# Side-chain requirements for an antibody against an Lrp/AsnC regulator

A protein surface that mixes exposed hydrocarbon with charged groups poses a double problem: a binder must cover the nonpolar patches while compensating every charge it removes from water. The site considered here, on an archaeal transcriptional regulator of the Lrp/AsnC family, is such a surface, and the binder is an antibody Fv. All structures and outcomes are computed predictions, untested by experiment.

Target sequence: MMAIGFILITTLPGREQEVRDKLDKIKLVTSRWMLFGEYDLLARVHSDDEFSLTKCIVEEIRPIDGIADTKTLLGAEI

Starting design: VH: QVQLVQSGAEVKKPGASVKVSCKAFGYTFTYHKIHWVRQAPGQGLEWVGWIWPSNGKTNYAQKFQGRVTMTRDTSISTAYMELSRLRSDDTAVYYCARKIRKYHVLDIWGQGTMVTVSS VL: DIQMTQSPSSVSASVGDRVTIACRASESVLVLVNWYQQRPGKAPQLLIYAGSYLHSGVPSRFSGSGSGTDFTLTINSLQPEDFATYYCQQELSEPLTFGGGTKLEIK

Co-folded model of the target and the binder:
Amino acid sequence: MMAIGFILITTLPGREQEVRDKLDKIKLVTSRWMLFGEYDLLARVHSDDEFSLTKCIVEEIRPIDGIADTKTLLGAEI
Amino acid sequence: QVQLVQSGAEVKKPGASVKVSCKAFGYTFTYHKIHWVRQAPGQGLEWVGWIWPSNGKTNYAQKFQGRVTMTRDTSISTAYMELSRLRSDDTAVYYCARKIRKYHVLDIWGQGTMVTVSS
Amino acid sequence: DIQMTQSPSSVSASVGDRVTIACRASESVLVLVNWYQQRPGKAPQLLIYAGSYLHSGVPSRFSGSGSGTDFTLTINSLQPEDFATYYCQQELSEPLTFGGGTKLEIK
């Protein structure tokens, strides 16, 4: 895996489980967590390159009905 | 029709405050953040901050921290930006814009409110 | 903060010309760059999001490309309505930051 992204997600009220379930269907989403505070969910995306990472974020994650906002953080293996 | 309609132009003296309104039409006001962006005459665009109408949370650019307050009234689908201790370099057109949640872009902009700060 | 550097600051062109506008980010923003058109006296309008996706209703003569730090907006076969100022904007992180703008004028 050459590219890692962390997606912080704010959902519409009451839609957290629906969004979580939809994230679970995305192959490149390797983990997701429930958060408390400003964001509701965190998703970790692993892919072969930045293009595939970006495609997943823009085409699969962002369009999920029930998401209100996202913030993308780039990761690197240490 | 989806639109944002802003309050009219304002002329202020240095040290005063201004409060600009932004009324939303044609969509569910609480579903999208409202961003504020300003443009000084002949200059580019500068992000001021956003407000999340559903819960009133805000995030301000550090430059405006302590001088800007963003609020909303969900009963009339209206966002507000108040800027205090005005200086001449605050003269600008102030825009509100909706950040549409599906694409995370500023897709609908208000018409802009000219705020002139002069002695 | 991520700085967006836009070039050229102005360009003169004729109807029918092809124009390319460049935008460079101070650090990688993936493809998370939007492009806006602003006609004189009007609010900005979204043209392109996420580097290359055309916003609804935007003519196909507009295209965007790039990733990482270097991005371009291309306008093929300029039309009279295209003479305006163009801004790039990164949306990877807050504060959201815009390029300085490129004014496209009639030659």

Numbering is sequential along each chain. Binder residues are marked VH or VL, and unmarked residues belong to the target.

Initially, VH meets the target's Leu12 and the loop and strand from Arg62 to Thr70. VL covers the helix bearing Glu50, Thr54, Val58 and Glu59, and reaches Arg62, Thr72 and Leu74. Each variant is made from, and compared with, the best design so far, called the working design.

## 1. VH Lys102Val

The VH Lys102Val variant is predicted to bind less avidly than the working design and is set aside. The CDR-H3 lysine lies against the target's Pro63, a contact that a short, branched valine may struggle to reproduce. The variant cannot be placed reliably, so this explanation is tentative.

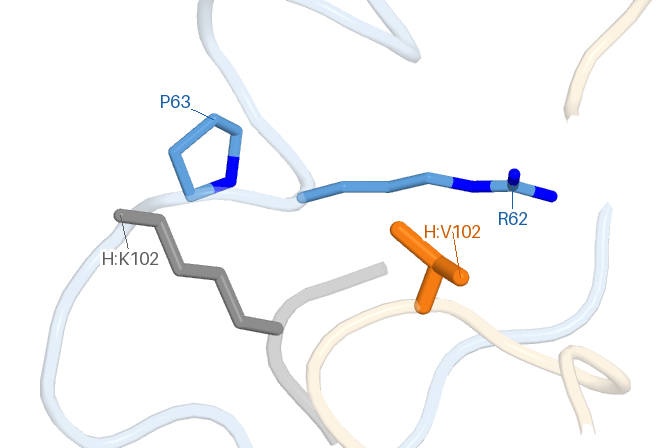
VH Lys102Val is overlaid on the earlier pose, with the old side chain gray, the new one orange and target Arg62 and Pro63 blue. Throughout, dashed lines are the polar contacts of just the one model drawn; the text follows the consensus of the predictions, so the two can differ.

## 2. VH Lys33Tyr

For VH Lys33Tyr, the prediction is much better binding, and the variant becomes the working design. This CDR-H1 position gives up a salt bridge to Asp69 but now packs against both Ala68 and Asp69, while VH Trp52 gains contact with Leu12. A broad ring probably suits this strand better than a flexible cation, particularly as VH Lys99 already offers Asp69 a countercharge.

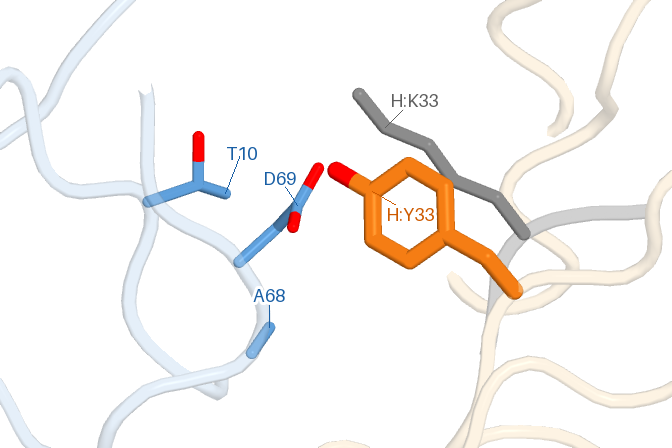
VH Lys33Tyr is shown with target Thr10, Ala68 and Asp69.

## 3. VH Tyr33Val/Tyr103Arg and VL Glu91Arg

There is reason to expect that VH Tyr33Val/Tyr103Arg with VL Glu91Arg makes binding far weaker, and the set is not kept. No dependable complex emerges. The mutations remove the ring over Ala68 and Asp69 and put arginines near Arg62, one replacing its salt-bridge partner. Lost packing and charge repulsion are both plausible but cannot be separated.

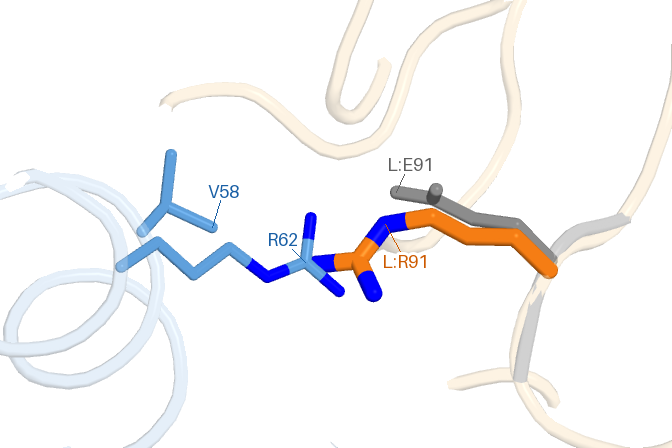
VL Glu91Arg is overlaid on the earlier pose beside target Val58 and Arg62.

## 4. VH Tyr33Phe and VL Leu30Ile/Glu91Asp

With VH Tyr33Phe and VL Leu30Ile/Glu91Asp, computed binding comes out weaker, so the working design stands. Phenylalanine still covers Ala68 and Asp69, isoleucine still meets Glu50 and Leu74, and VH Trp52 adds contact with Thr10. The shorter aspartate, however, only grazes Arg62. The lost salt bridge is a possible cause, although this variant does not isolate it.

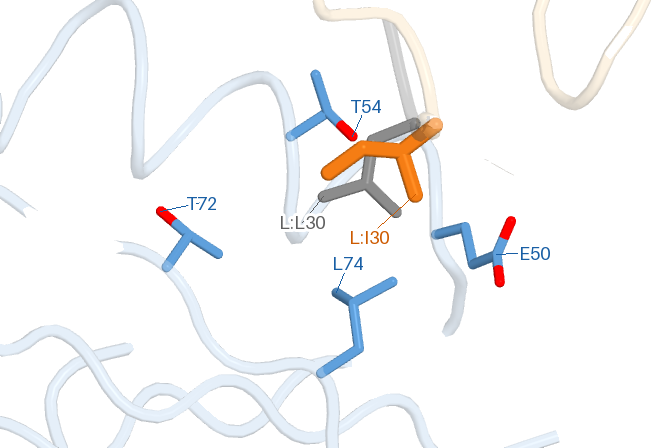
VL Leu30Ile is shown with target Glu50, Thr54, Thr72 and Leu74.

## 5. VH Lys57Arg/Tyr103Thr/Val105Thr

The modeled complex suggests that VH Lys57Arg/Tyr103Thr/Val105Thr tightens binding, and all three mutations are carried forward. In CDR-H2, arginine rests against Glu38, which lysine scarcely reaches. In CDR-H3, VH Thr103 replaces a glancing contact with a backbone hydrogen bond to Arg62, and VH Arg101 gains a bond to the Ile67 backbone. VH position 105 has no persistent target contact before or after. The benefit may reflect better seating of both loops.

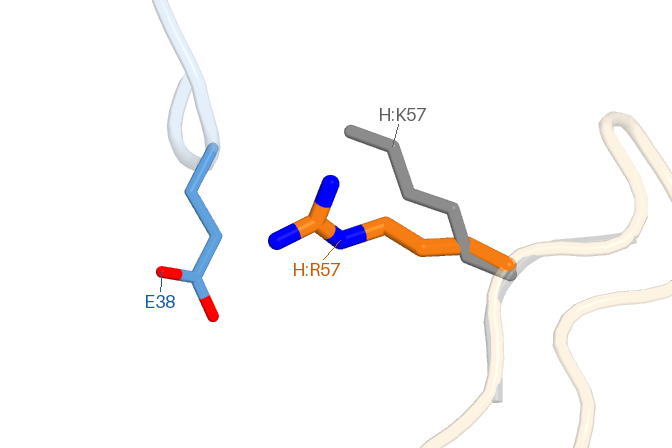
VH Lys57Arg is shown with target Glu38.

## 6. VH Tyr33Asp/Thr103Ala and VL Tyr53Trp

The variant combining VH Tyr33Asp/Thr103Ala with VL Tyr53Trp is expected to bind far less avidly and is dropped. Its orientation on the target is uncertain. Replacing a ring with a carboxylate beside Asp69 could be costly, as could disturbing the VL tyrosine that covers Val58 and hydrogen-bonds to Glu59, or the threonine at Arg62.

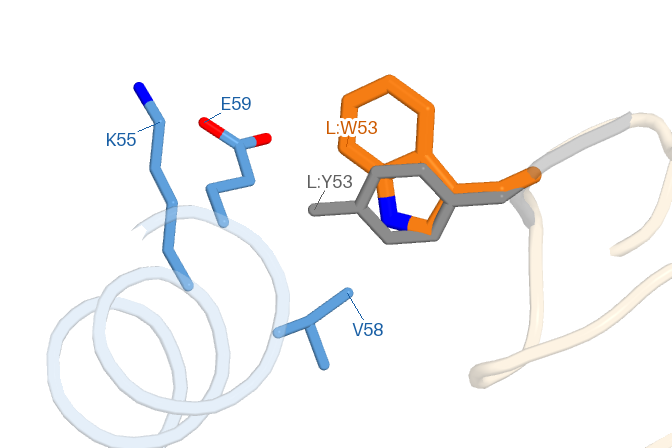
VL Tyr53Trp is overlaid on the earlier pose beside target Lys55, Val58 and Glu59.

## 7. VL Glu91Trp

For VL Glu91Trp, the prediction is much worse binding, and glutamate stays. This lone CDR-L3 mutation removes the salt-bridge partner of Arg62 and yields no trustworthy arrangement of the complex. The charge pair probably matters, although crowding by the large indole could also contribute.

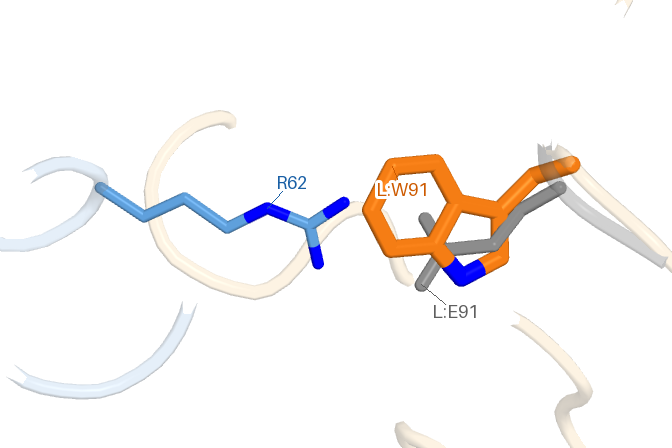
VL Glu91Trp is overlaid on the earlier pose beside target Arg62.

## 8. VH Tyr33Arg

There is reason to expect that VH Tyr33Arg makes binding far weaker, so tyrosine is retained. Arginine forms a salt bridge with Asp69 but gives up the ring's packing. VH Trp52 also loses Leu12, and VH Thr103 loses its bond to Arg62. As with the original lysine, charge pairing here appears a poor substitute for aromatic coverage.

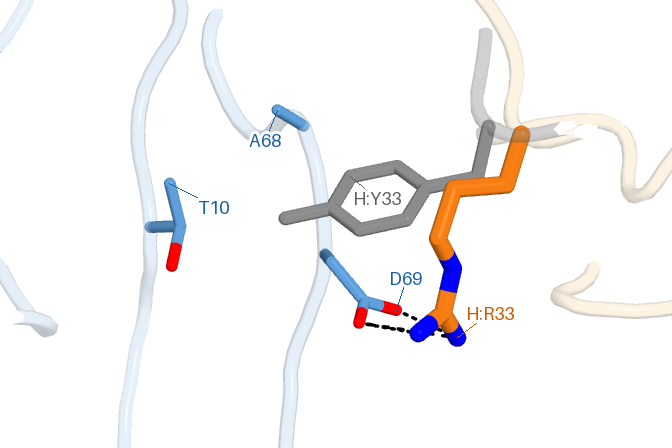
VH Tyr33Arg is shown with target Thr10, Ala68 and Asp69.

## 9. VH Trp52Glu

With VH Trp52Glu, predicted binding comes out far weaker, and the mutation is discarded. The CDR-H2 tryptophan covers Leu12 and Ala68, whereas glutamate merely brushes Thr10, Thr11 and Ala68. The packing of VH Arg57 on Glu38 and the bond from VH Thr103 to Arg62 also disappear. A smaller, charged group seems ill suited to this nonpolar patch.

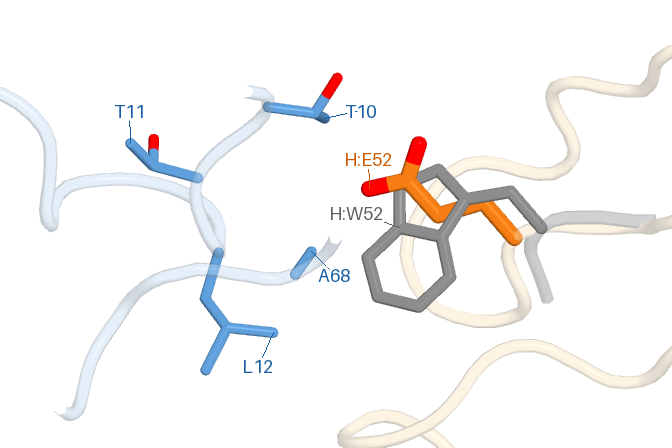
VH Trp52Glu is shown with target Thr10, Thr11, Leu12 and Ala68.

## 10. VH Tyr33Phe/Arg101Thr and VL Tyr53Gly

The modeled complex suggests that VH Tyr33Phe/Arg101Thr with VL Tyr53Gly leaves binding about the same, and the working design is unchanged. Phenylalanine preserves the ring contacts and, along with VH Trp52, reaches Thr10. Threonine gives up arginine's contacts with Leu12 and Asp65 but lies against Ile67 and Ala68, bonding to the latter's backbone.

Glycine abandons Val58 and Glu59, VH Thr103 loses its bond to Arg62, and VH His104 no longer packs against Asp69. Either the gains offset these losses or the lost contacts contribute little.

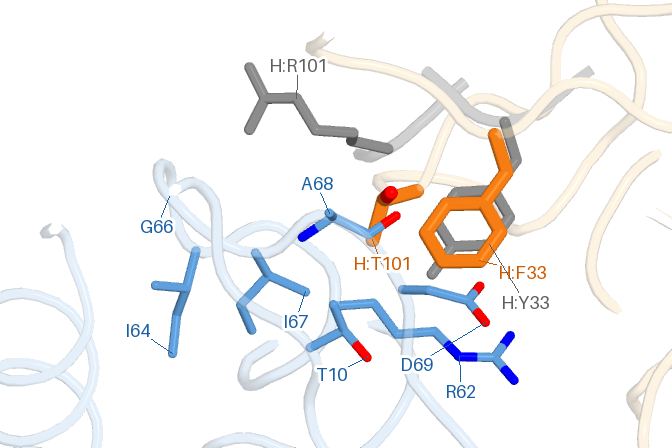
VH Arg101Thr and VH Tyr33Phe are shown with target residues including Thr10, Ile67, Ala68 and Asp69.

## 11. VH His104Asp

The VH His104Asp variant is predicted to bind far less avidly and is not kept. The CDR-H3 histidine fits against Arg62, Asp69 and Thr70 and hydrogen-bonds to Thr70, including its backbone. Aspartate offers less surface and may be repelled by Asp69, though the variant's geometry is too uncertain to confirm this.

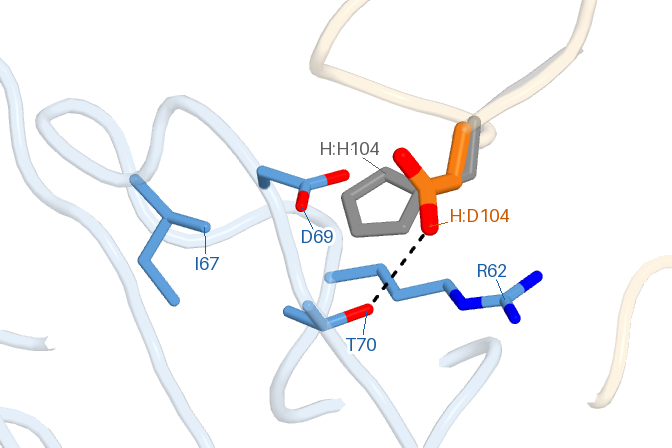
VH His104Asp is shown with target Arg62, Ile67, Asp69 and Thr70.

## 12. VH His104Tyr

For VH His104Tyr, the prediction is much worse binding, so histidine remains. Again no well-defined complex results. Since neither a small acid nor a larger ring replaces it, histidine's particular size and ability to bond with Thr70 probably count for more than aromaticity alone.

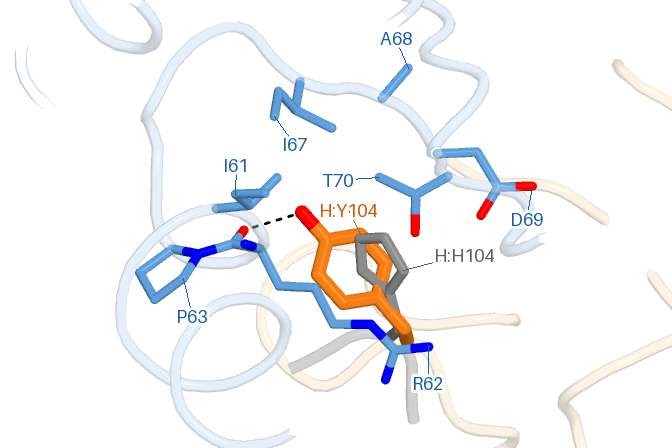
VH His104Tyr is shown with target residues including Arg62, Pro63, Asp69 and Thr70.

## 13. VL Val31Ala

There is reason to expect that VL Val31Ala makes binding stronger, and it enters the working design. Alanine keeps valine's packing against Thr54 and adds a backbone hydrogen bond to it. Elsewhere in CDR-L1, VL Ser28 gains a hydrogen bond to Glu50 and VL Leu30 reaches Leu53. Trimming the side chain apparently lets the loop settle closer to the helix.

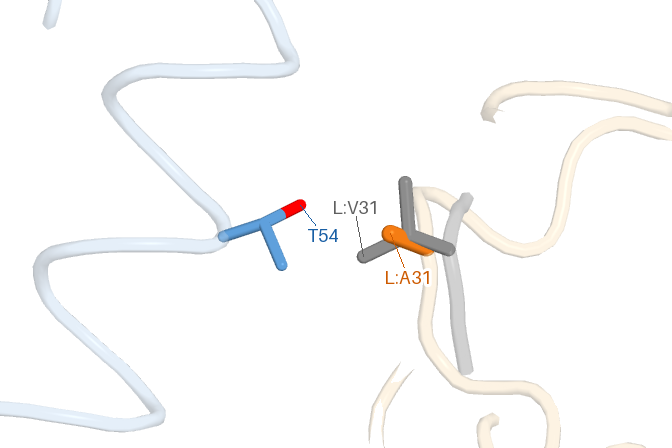
VL Val31Ala is shown with target Thr54.

## 14. VH Tyr33Ser/Ser54Thr and VL Glu91Asp

With VH Tyr33Ser/Ser54Thr and VL Glu91Asp, computed binding comes out far weaker, and none is adopted. Threonine makes fuller contact with Pro13, and aspartate this time keeps the salt bridge to Arg62. VH Ser33, however, makes no lasting contact, and VH Thr103 loses its backbone bond. The missing ring is the likeliest cause, though not an isolated one.

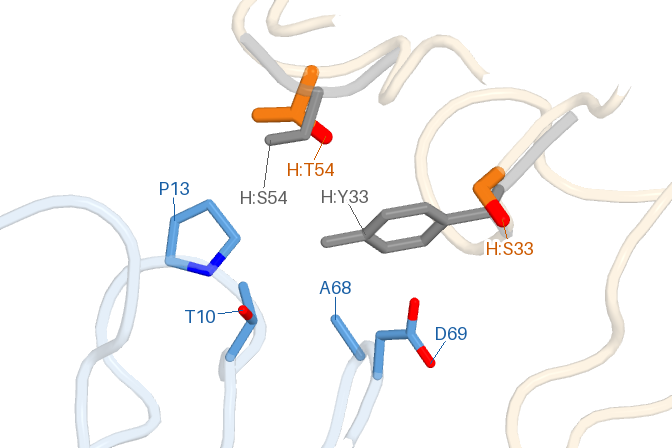
VH Tyr33Ser/Ser54Thr is shown with target Thr10, Pro13, Ala68 and Asp69.

## 15. VL Ser28Asp/Leu32Val/Leu92Ile

The modeled complex suggests that VL Ser28Asp/Leu32Val/Leu92Ile loosens binding, so the working design stands. Aspartate touches Leu74 but replaces a hydrogen bond to Glu50 with a nearby like charge, and VL Ala31 loses its bond to Thr54. Valine remains marginal to the interface, and isoleucine preserves contact with Thr72. Repulsion from Glu50 is thus a reasonable but unproven explanation.

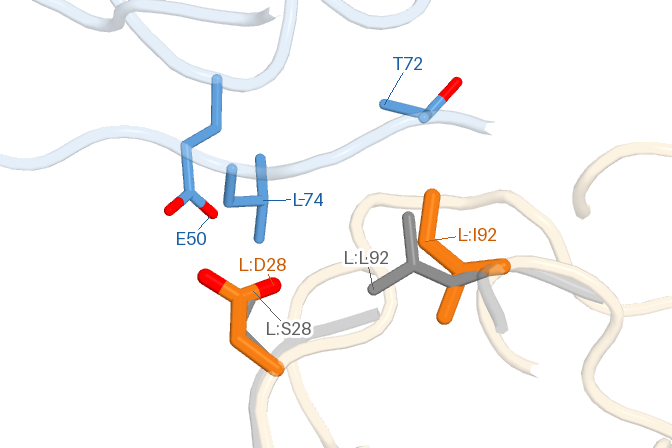
VL Ser28Asp/Leu92Ile is shown with target Glu50, Thr72 and Leu74.

## 16. VH Tyr31Leu/Trp50Tyr and VL Leu30Asn

The variant combining VH Tyr31Leu/Trp50Tyr with VL Leu30Asn is expected to bind about as well as the working design, which it does not replace. VH Leu31 maintains contact with Leu12, while VH Tyr50 just reaches Glu38. Asparagine trades packing on Leu53 for hydrogen bonds to Thr54 and the Glu50 backbone. VL Leu32 gains Thr72 and VL Ser67 bonds to Glu50, but VL Ala50 loses Val58. These exchanges may roughly cancel.

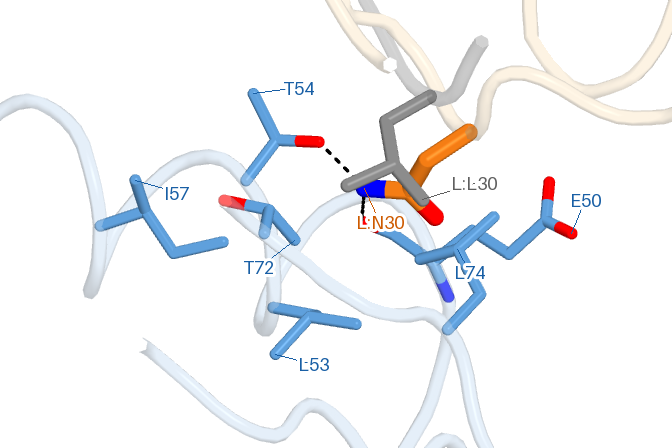
VL Leu30Asn is shown with target residues including Glu50, Leu53, Thr54 and Leu74.

## 17. VL Tyr53His

For VL Tyr53His, the prediction is roughly unchanged binding, and tyrosine is kept. The CDR-L2 tyrosine lies across Val58 and Glu59 and hydrogen-bonds to the latter, whereas histidine hardly touches either. Those contacts seem to add little, perhaps because water serves the glutamate equally well.

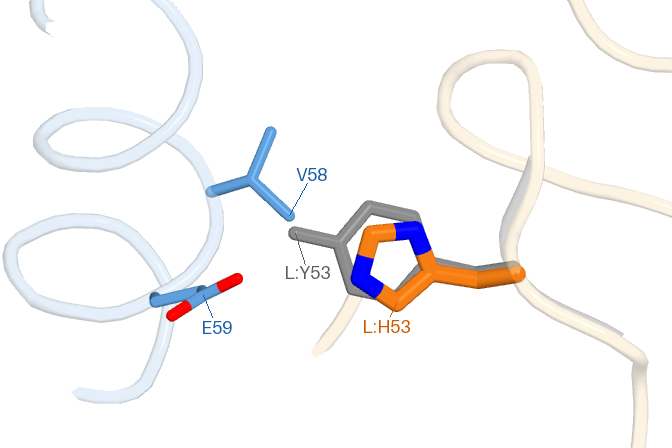
VL Tyr53His is shown with target Val58 and Glu59.

## 18. VL Leu32Glu

There is reason to expect that VL Leu32Glu makes binding weaker, and it is not adopted. Leucine only skims Thr54, Val58 and Arg62, while glutamate forms a salt bridge with Arg62. However, VH Thr103 loses its bond to that residue, and VH His104 loses packing and a hydrogen bond at Thr70. An extra partner for an already paired arginine appears to come at the expense of CDR-H3.

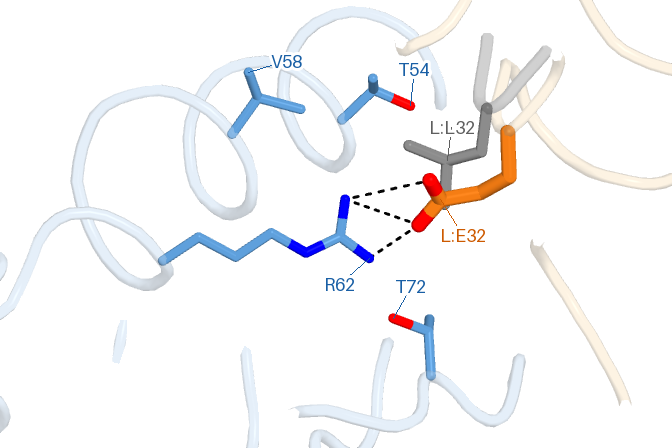
VL Leu32Glu is shown with target Thr54, Val58, Arg62 and Thr72.

## The final design and the preferences of the site

The best design in the series is variant 13, which carries VH Lys33Tyr/Lys57Arg/Tyr103Thr/Val105Thr and VL Val31Ala. Its interface is modeled with confidence, and it is predicted to bind far better than the starting design.

Final design: VH: QVQLVQSGAEVKKPGASVKVSCKAFGYTFTYHYIHWVRQAPGQGLEWVGWIWPSNGRTNYAQKFQGRVTMTRDTSISTAYMELSRLRSDDTAVYYCARKIRKTHTLDIWGQGTMVTVSS VL: DIQMTQSPSSVSASVGDRVTIACRASESVLALVNWYQQRPGKAPQLLIYAGSYLHSGVPSRFSGSGSGTDFTLTINSLQPEDFATYYCQQELSEPLTFGGGTKLEIK

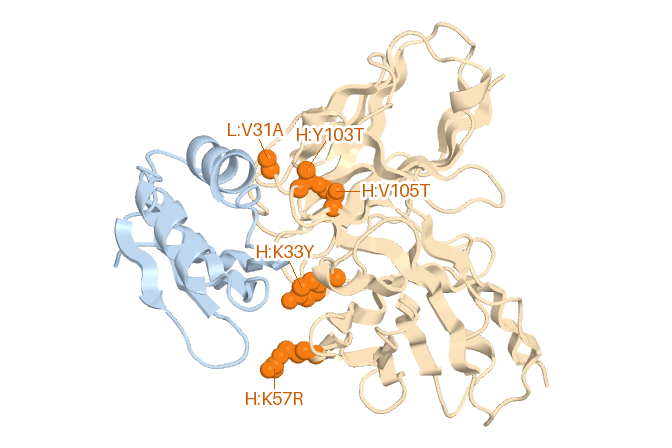
The whole final complex is shown with the target pale blue, the binder pale orange and side chains that differ from the start as orange spheres.

The predictions favor aromatic coverage of the target's Leu12, Ala68 and Asp69 by VH Trp52 and VH Tyr33, with phenylalanine a possible alternative to the latter. They also favor VH His104 against Thr70, VH Lys102 against Pro63 and VL Glu91 paired with Arg62. VH Arg57, VH Thr103 and VH Thr105 are supported only as a group. Along the helix, a small residue at VL position 31 is preferred. VL position 53 is permissive, and VL position 30 and VH positions 31 and 101 accept change in some combinations.

The changes to avoid, on this computed evidence, are charged or small residues at VH position 33, an acid at VH position 52, replacement of VH His104, and bulky or basic residues at VL position 91. Added acids at VL position 32, and possibly 28, are also disfavored. At this site, a new salt bridge is not expected to repay the loss of packing and hydrogen bonds around it.